Fitting a nanobody to a toxin from Alphaproteobacteria

The surface this nanobody covers is a mostly helical face of a toxin from Alphaproteobacteria. It mixes hydrophobic and charged side chains, with a short stretch of strand alongside.

The target sequence is: MPPRKGYTLRPAARRDMENIWLYSFETWSLQKADDYLRQLQNAFSALANGTKMGRDLRAVRSGYFSSTCNSHCIFYRKTAAGIVIVRILHQRMDPTRHL

The starting nanobody is: QVQLVESGGGMVQPGGSLRLSCAASGFTFSSRFMHWVRRAPGKGPEWVSTITDDGSSTYYADSVKGRFTISRDNAKNTLYLQMNSLKPEDTALYYCAKFPTPYNPSSPFQLYWGQGTQVTVSS

Modelled complex:
């Protein structure tokens, strides 16, 4: 495996994280919202270092990959330094309308 | 250092109004969603309201919709909560809050909040 690569979030993905937190806090609790965001952060790290594999979305949009975390799909691109998180969308949303 | 300092709390009778302020420093305020969270005696934290980084969208808990208005002044790095038609159940310690900035692999995604300002609504 290559040495460790990191991740960054595009502005839209940062907003997605905050909206997911808001929904989770409203629906469950502060602790569950924090725990869910922590799970997403762990997934980002695993995708960046290659211990978790995403799906190639060439049929939908060239250069994009996706990975599922609970009720959300993480959409990202690979870079020399790791990955860039483009969006984090609920699994019921149409990604072609939001990428 | 990140600092969030809440003010404007106090004692008020039911039906009264208060305006809370939160002075922010040590981060780029205009790039962050900001939140109000409250903690009533003997209860865990309850989300109250959220405003987007540019102020274009606002969100409210059902218990405060129509009574509370969140706003921000990005030029003054200040967050506000206008509270009208206050009820005894609004009695709580009120905090402004944000997530860590920037998001990175070594930082937990967890709210950072200030010391809080007490609001007491008594009949």
């Amino acid at each position: 495996m290559p040495p460790r690569k990191g991740y960054t979030l595009r502005p839209a993905a940062r907003r997605d994280m905050e909206n997911i937190w808001l929904y989770s806090f409203e629906t469950w609790s502060l602790q569950k919202a924090d725990d869910y965001l922590r799970q997403l952060q762990n997934a980002f790290s695993a995708l960046a270092n290659g211990t978790k594999m995403g799906r190639d979305l060439r049929a939908v949009r060239s250069g994009y990959f996706s990975s599922t975390c609970n009720s959300h799909c993480i959409f990202y691109r690979k870079t020399a330094a790791g990955i860039v998180i483009v969006r984090i969308l609920h699994q019921r949303m149409d990604p072609t309308r939001h990428l | 250092q990140v600092q969030l300092v809440e003010s404007g709390g106090g004692m008020v009778q039911p039906g009264g109004s208060l305006r809370l302020s939160c002075a922010a420093s040590g981060f780029t305020f205009s790039s962050r969603f900001m939140h109000w969270v409250r903690r009533a005696p003997g209860k865990g934290p309850e989300w109250v309201s959220t405003i987007t980084d540019d102020g274009s969208s606002t969100y409210y808990a059902d218990s405060v919709k129509g009574r509370f208005t969140i706003s921000r002044d990005n030029a003054k790095n200040t967050l506000y909560l206008q509270m009208n038609s206050l009820k005894p159940e609004d009695t709580a310690l009120y905090y402004c809050a944000k997530f860590p900035t920037p998001y990175n692999p070594s930082s937990p995604f967890q709210l950072y909040w200030g010391q809080g300002t007490q609001v007491t609504v008594s009949s």

Numbering is sequential along each chain, with no antibody scheme applied. At the start, the binder's CDR1 loop meets target R15, E18 and W21, while its framework and CDR2 cover target L22, F25, E26 and L30. Its CDR3 reaches across the helices to the strand around target Y7.

All structures and binding effects here are predicted by computation, and none is measured in a laboratory. Each trial makes one or more mutations in the best binder so far, called the parent sequence, and is compared with it.

Is the interaction with the target likely to be reinforced by N104Y/P105S? No, it is likely left as is. In CDR3, position 104 gives up backbone hydrogen bonds to target Y7 and Q41 and rests against target T8. Binder S105 and Y103 gain backbone bonds to the target strand, but some packing on target M17 and W21 disappears. Gains and losses seem to cancel, and the parent sequence stays.

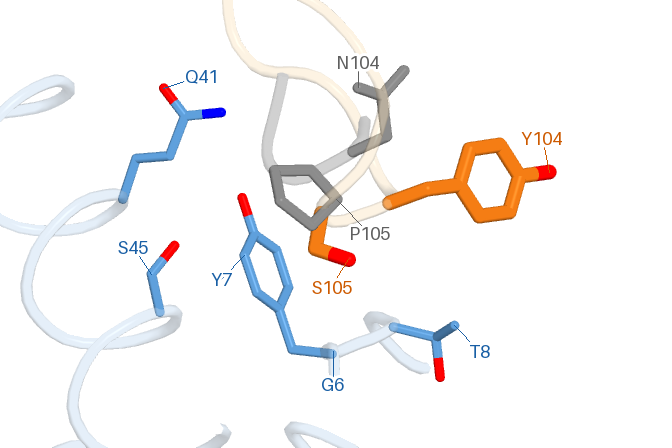
N104Y/P105S near target G6, Y7, T8 and Q41, with old side chains gray, new ones orange and target residues blue. Dashes in these pictures mark polar contacts in a single prediction; the text follows the consensus of the predictions, so the two can differ.

Does the F99L/N104S/Q110R variant still hold onto the target as well as before? Yes, and it is predicted to hold even better. All three mutations lie in CDR3. Leucine at 99 touches target E18, W21 and L37, as phenylalanine did. Binder S104 keeps the backbone bond to target Q41 but not Y7, and position 110 goes from grazing the target to making no lasting contact.

Binder H35 gains a hydrogen bond to target E18 as binder Y103 loses its own. The smaller leucine may let the histidine settle closer, though no single mutation can be credited. This variant becomes the parent sequence.

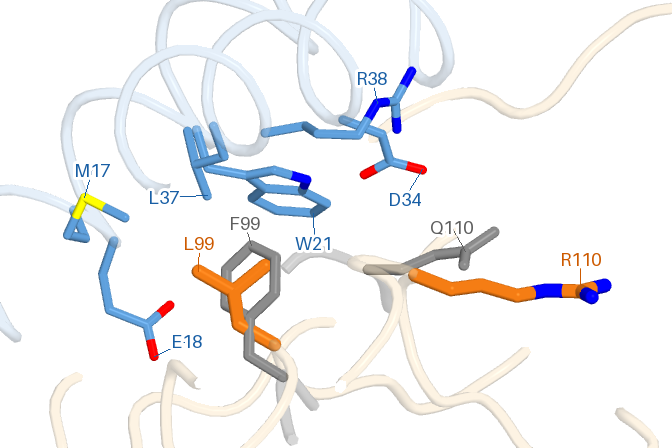
F99L and Q110R with target E18, W21, D34, L37 and R38.

If L99F/S107A/F109R were adopted, would it be worth keeping for binding purposes? No, predicted binding declines sharply. In the parent sequence, binder S107 only brushes target Q41, while binder F109 lies against target D34, L37 and R38. The variant cannot be placed reliably, so its contacts are unknown. Replacing a packed ring with a positive charge beside target R38 is one plausible problem.

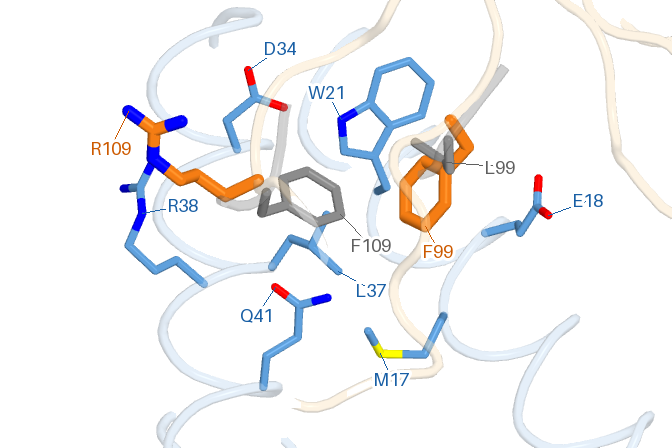
F109R and L99F with target W21, D34, L37, R38 and Q41.

Briefly, what does L99Y/F109Y do to binding? It is predicted to impair it greatly. Position 99 loses touch with target E18, and position 109 shifts from target D34 and L37 toward Q41, keeping R38. Both mutations put a hydroxyl into a hydrophobic contact, which may be costly without a hydrogen-bonding partner.

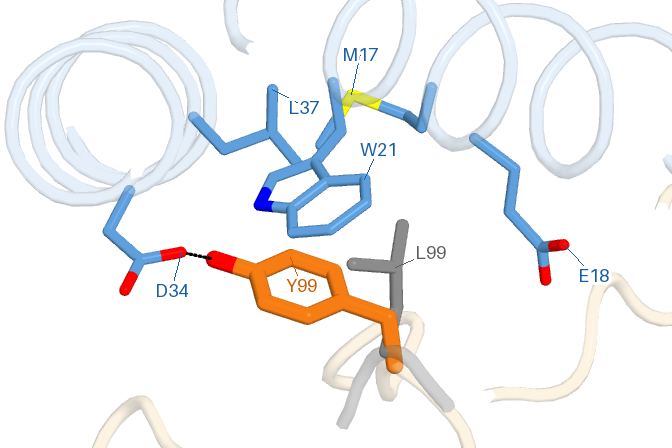
L99Y with target M17, E18, W21, D34 and L37.

Is the interaction likely to be reinforced by F33L/L99V/Y103T? No, it is likely undermined. Leucine at 33, in CDR1, no longer reaches target R15, and valine at 99 falls short of target L37. Position 103 makes only glancing contact either way. The hydrogen bond from binder H35 and a salt bridge between binder D53 and target R15 also vanish. The smaller side chains probably leave the interface underfilled.

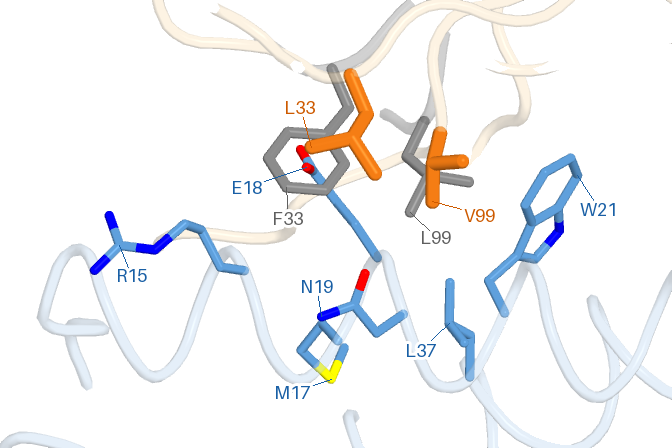
L99V and F33L with target R15, E18, W21 and L37.

Does the L99F/S107R variant hold on as well as the parent sequence? No, it is expected to hold less well. Phenylalanine keeps leucine's partners and adds target M17, while arginine at 107 merely skims target Q41, as serine did. These contacts do not explain the decline, and they show that touching more residues need not help.

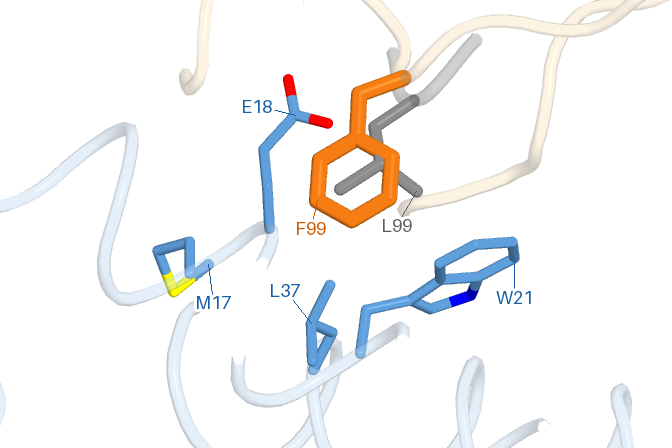
L99F with target M17, E18, W21 and L37.

Would R32Y/F33R/L99F be worth keeping? Not especially, since predicted binding barely changes. Binder Y32 has no stable partner, and position 99 keeps the same neighbors. Arginine at 33 replaces ring packing with a salt bridge to target E18 and a hydrogen bond to target N19. Meanwhile, binder H35, D53 and Y59 lose contacts with target E18, R15 and L22 respectively, which may offset those gains.

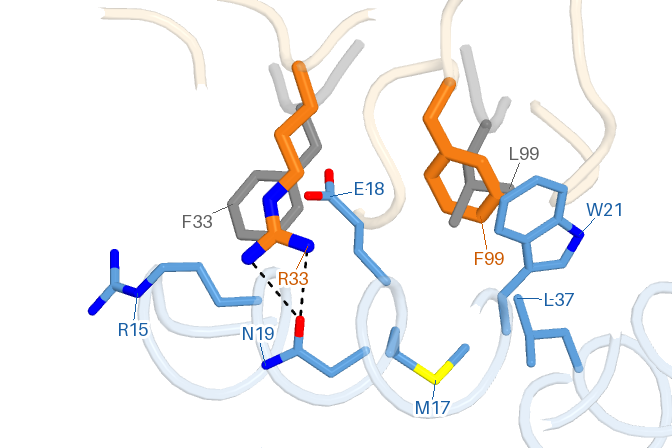
L99F and F33R with target R15, E18, N19, W21 and L37.

In short, what of S104Y and binding? There is essentially no predicted effect. Serine's backbone hydrogen bond to target Q41 goes, and tyrosine finds no lasting contact in exchange. That bond therefore appears dispensable, although the parent sequence keeps its serine.

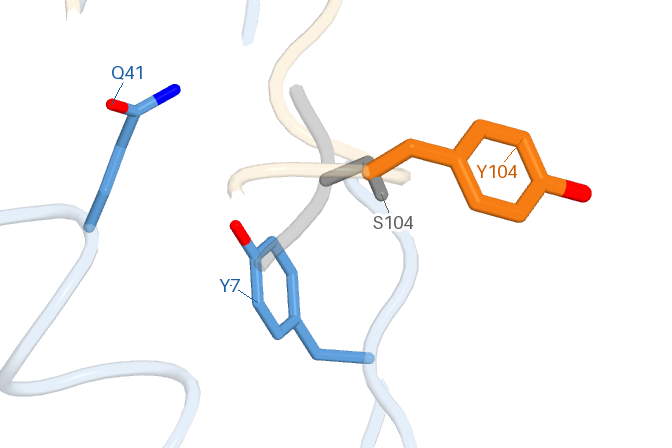
S104Y with target Y7 and Q41.

Is F33Y/P102D likely to reinforce the interaction? Yes, the prediction is a stronger one. Tyrosine at 33 preserves the ring's contact with target R15 and E18 and adds packing and a hydrogen bond to target N19. In CDR3, aspartate at 102 just reaches target R14, where its negative charge may suit better than the unengaged proline. Backbone bonds also form from binder Y103 to target Y7, and from binder S107 and F109 to target Q41. Either mutation could be responsible, and both enter the parent sequence.

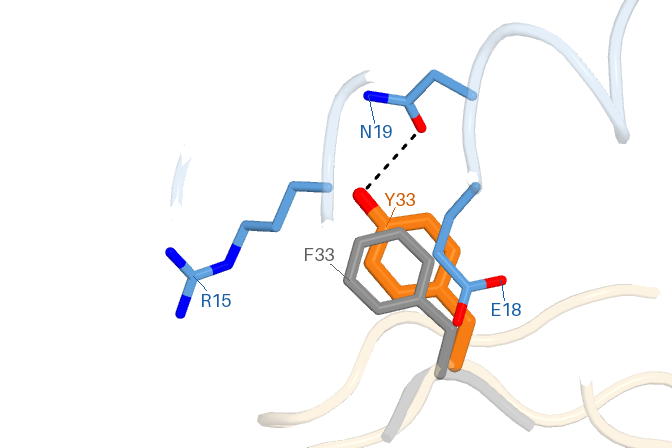
F33Y with target R15, E18 and N19.

Does the R32D variant still hold onto the target as well as before? Yes, and in the prediction it does better. The CDR1 arginine sits close to target R14, pairing like charges. Aspartate makes no stable contact, and the links from binder Y33 to target N19 and from binder D53 to target R15 are lost. The benefit thus probably comes from relieving repulsion. R32D is carried forward.

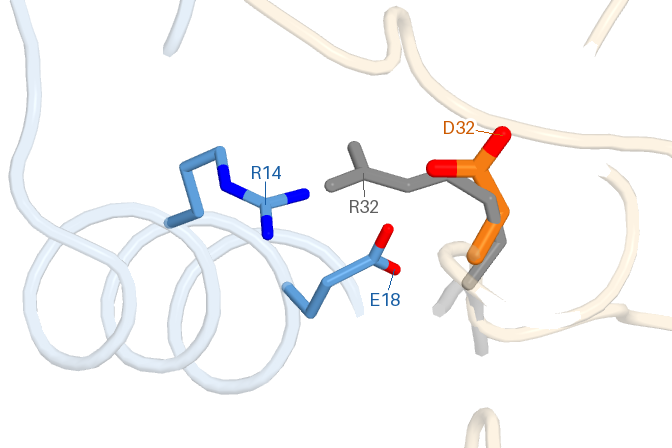
R32D with target R14 and E18.

If R110I were adopted, would it be worth keeping? Not especially, as computed binding hardly moves. Neither arginine nor isoleucine engages the target from this CDR3 position, which may be why such different chemistry matters so little. Arginine stays.

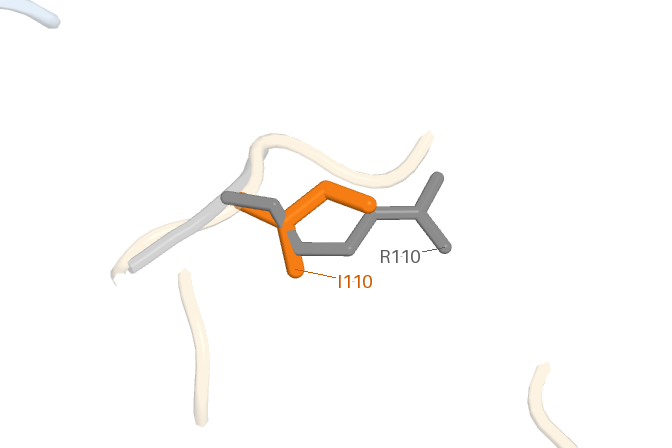
R110I, with no target residue near enough to be drawn.

Briefly, how does Y33F/L99F/D102E affect binding? It severely impairs predicted binding. Position 33 loses target R15, and glutamate at 102 lacks aspartate's light touch on target R14. Phenylalanine at 99 keeps leucine's partners, but binder H35 loses its bond to target E18 and binder L111 leaves target L30. Conservative swaps can apparently unsettle a broad area when combined.

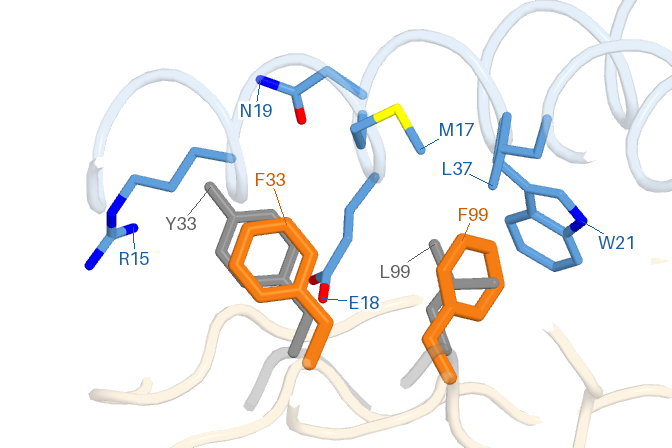
L99F and Y33F with target R15, E18, W21 and L37.

Is the interaction likely to be reinforced by Y103E/S104L? No, it is likely weakened. Binder Y103 lies against target L9 and M17 and makes a backbone bond to target Y7, whereas glutamate touches only target T8. Leucine at 104 meets target Y7, but positions 104 and 107 lose their bonds to target Q41. A charged side chain is probably a poor substitute for a ring on this hydrophobic patch.

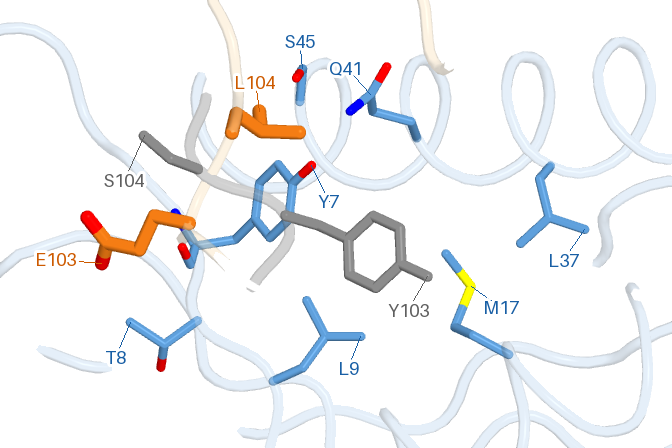
Y103E/S104L with target Y7, T8, L9, M17 and Q41.

Does the H35I/T50P/S104L variant hold on as well as before? No, its predicted hold is far weaker. No dependable structure of the complex emerges, so only the old contacts offer clues. Isoleucine cannot reproduce histidine's hydrogen bond to target E18, and proline could distort the binder's CDR2 near target L22. The bond from position 104 to target Q41 may also be lost.

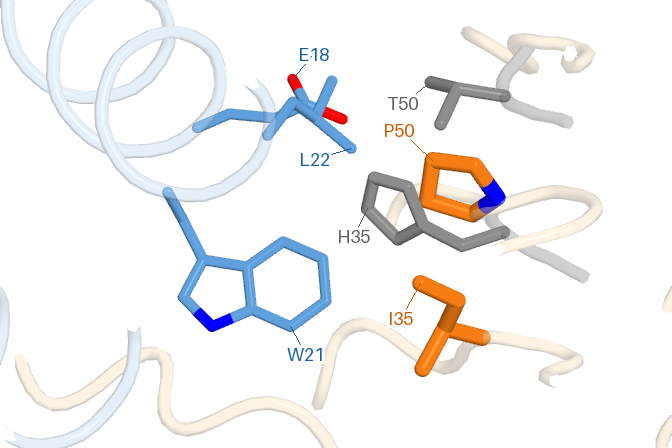
H35I and T50P with target E18, W21 and L22.

Would Y33F/S57N/L99F be worth adopting? No, computed binding falls steeply. Positions 33 and 99 keep their partners, and position 57 in CDR2 stays out of contact. However, binder H35 again loses its bond to target E18, and binder F109 parts from target R38. A bulkier residue at 99 may disturb its neighbors, though these changes only partly explain so large a drop.

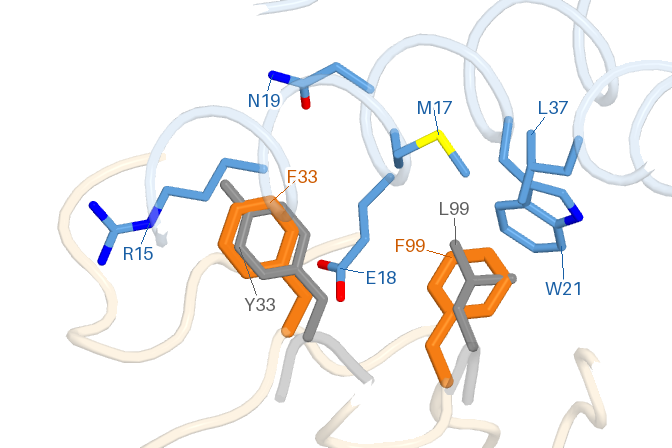
L99F and Y33F with target R15, M17, E18, W21 and L37.

In brief, what does S31D do? It has no appreciable effect on modelled binding. Neither side chain makes a lasting contact from this CDR1 position, so extra negative charge in the loop seems insufficient by itself. Serine is retained.

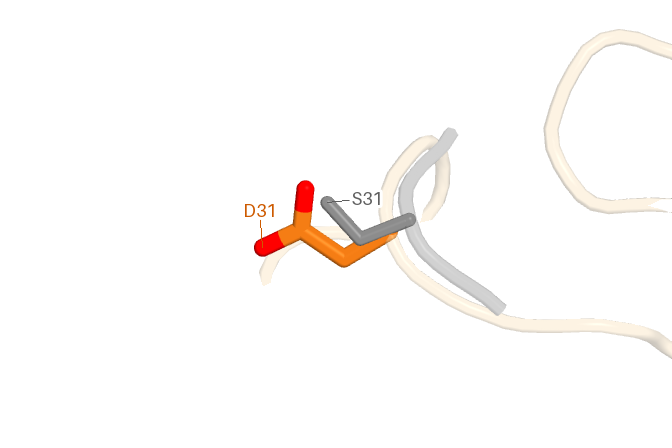
S31D, with no target residue close enough to appear.

Is H35K/S107T likely to reinforce the interaction? No, it likely undermines it. Lysine turns histidine's hydrogen bond with target E18 into a salt bridge and still touches target W21. Threonine preserves the backbone bond to target Q41, and binder S31 and Y33 even gain contacts with target R14. The contacts leave the loss unexplained, although partly burying a flexible, charged lysine could be expensive.

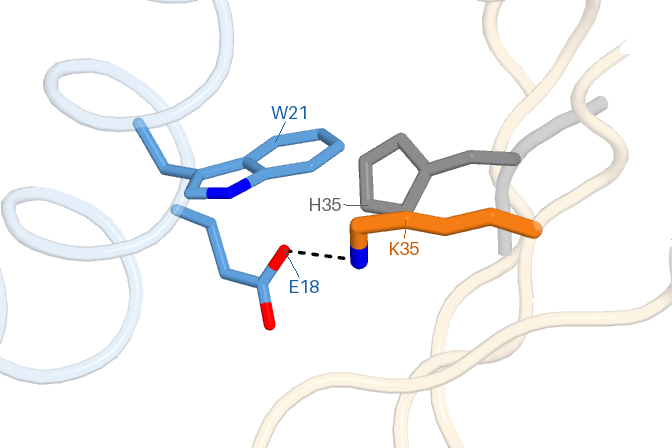
H35K with target E18 and W21.

Does the D32Y/L99M/P105V variant still hold onto the target as well? No, it is predicted to hold much less well. Tyrosine at 32 gains packing and a hydrogen bond with target R14, and methionine at 99 adds target M17. Yet valine at 105 touches target Q41 where proline rested on target Y7, and binder S107 and F109 lose their backbone bonds to that glutamine. A change in CDR3 shape may outweigh the additions.

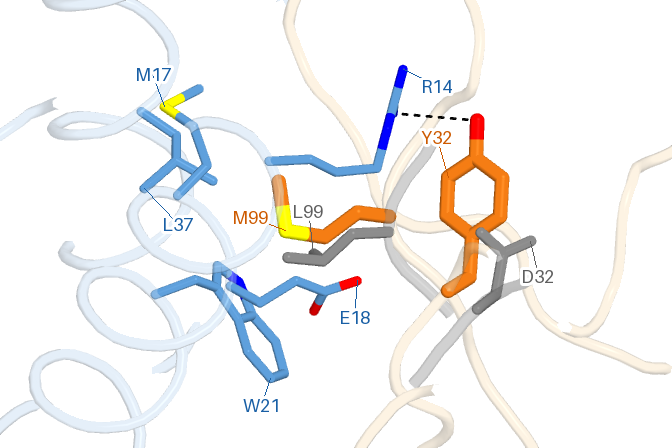
L99M and D32Y with target R14, M17, E18, W21 and L37.

The best design overall carries R32D/F33Y/F99L/P102D/N104S/Q110R and is predicted to bind far better than the start. Its sequence is: QVQLVESGGGMVQPGGSLRLSCAASGFTFSSDYMHWVRRAPGKGPEWVSTITDDGSSTYYADSVKGRFTISRDNAKNTLYLQMNSLKPEDTALYYCAKLPTDYSPSSPFRLYWGQGTQVTVSS

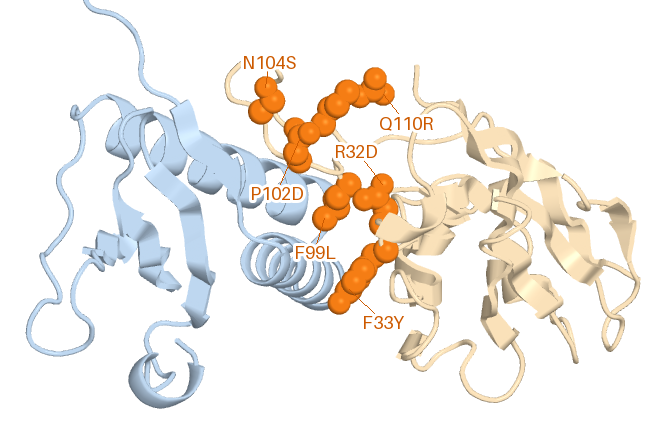
The whole final complex, with the target pale blue, the binder pale orange and side chains that differ from the start as orange spheres.

What, then, does this target want from a binder? Around target E18, W21 and L37, the predictions favor leucine at binder position 99, a hydrogen-bonding histidine at 35 and tyrosine at 33, although none of these positions is tested alone. They also favor keeping binder Y103 against target L9 and M17, binder F109 against target L37 and R38, and a CDR3 shape that allows backbone bonds with target Y7 and Q41. The binder's hydrophobic V37, P45, W47, L111 and W113, never varied here, cover the patch around target L22, F25 and L30.

Near target R14, the predictions prefer aspartate to arginine at binder position 32, while positions 31, 104 and 110 tolerate the single swaps tried. They disfavor combinations that put charge at 103 or 109 or replace the histidine at 35, and no variant that replaces the leucine at 99 improves on its parent sequence.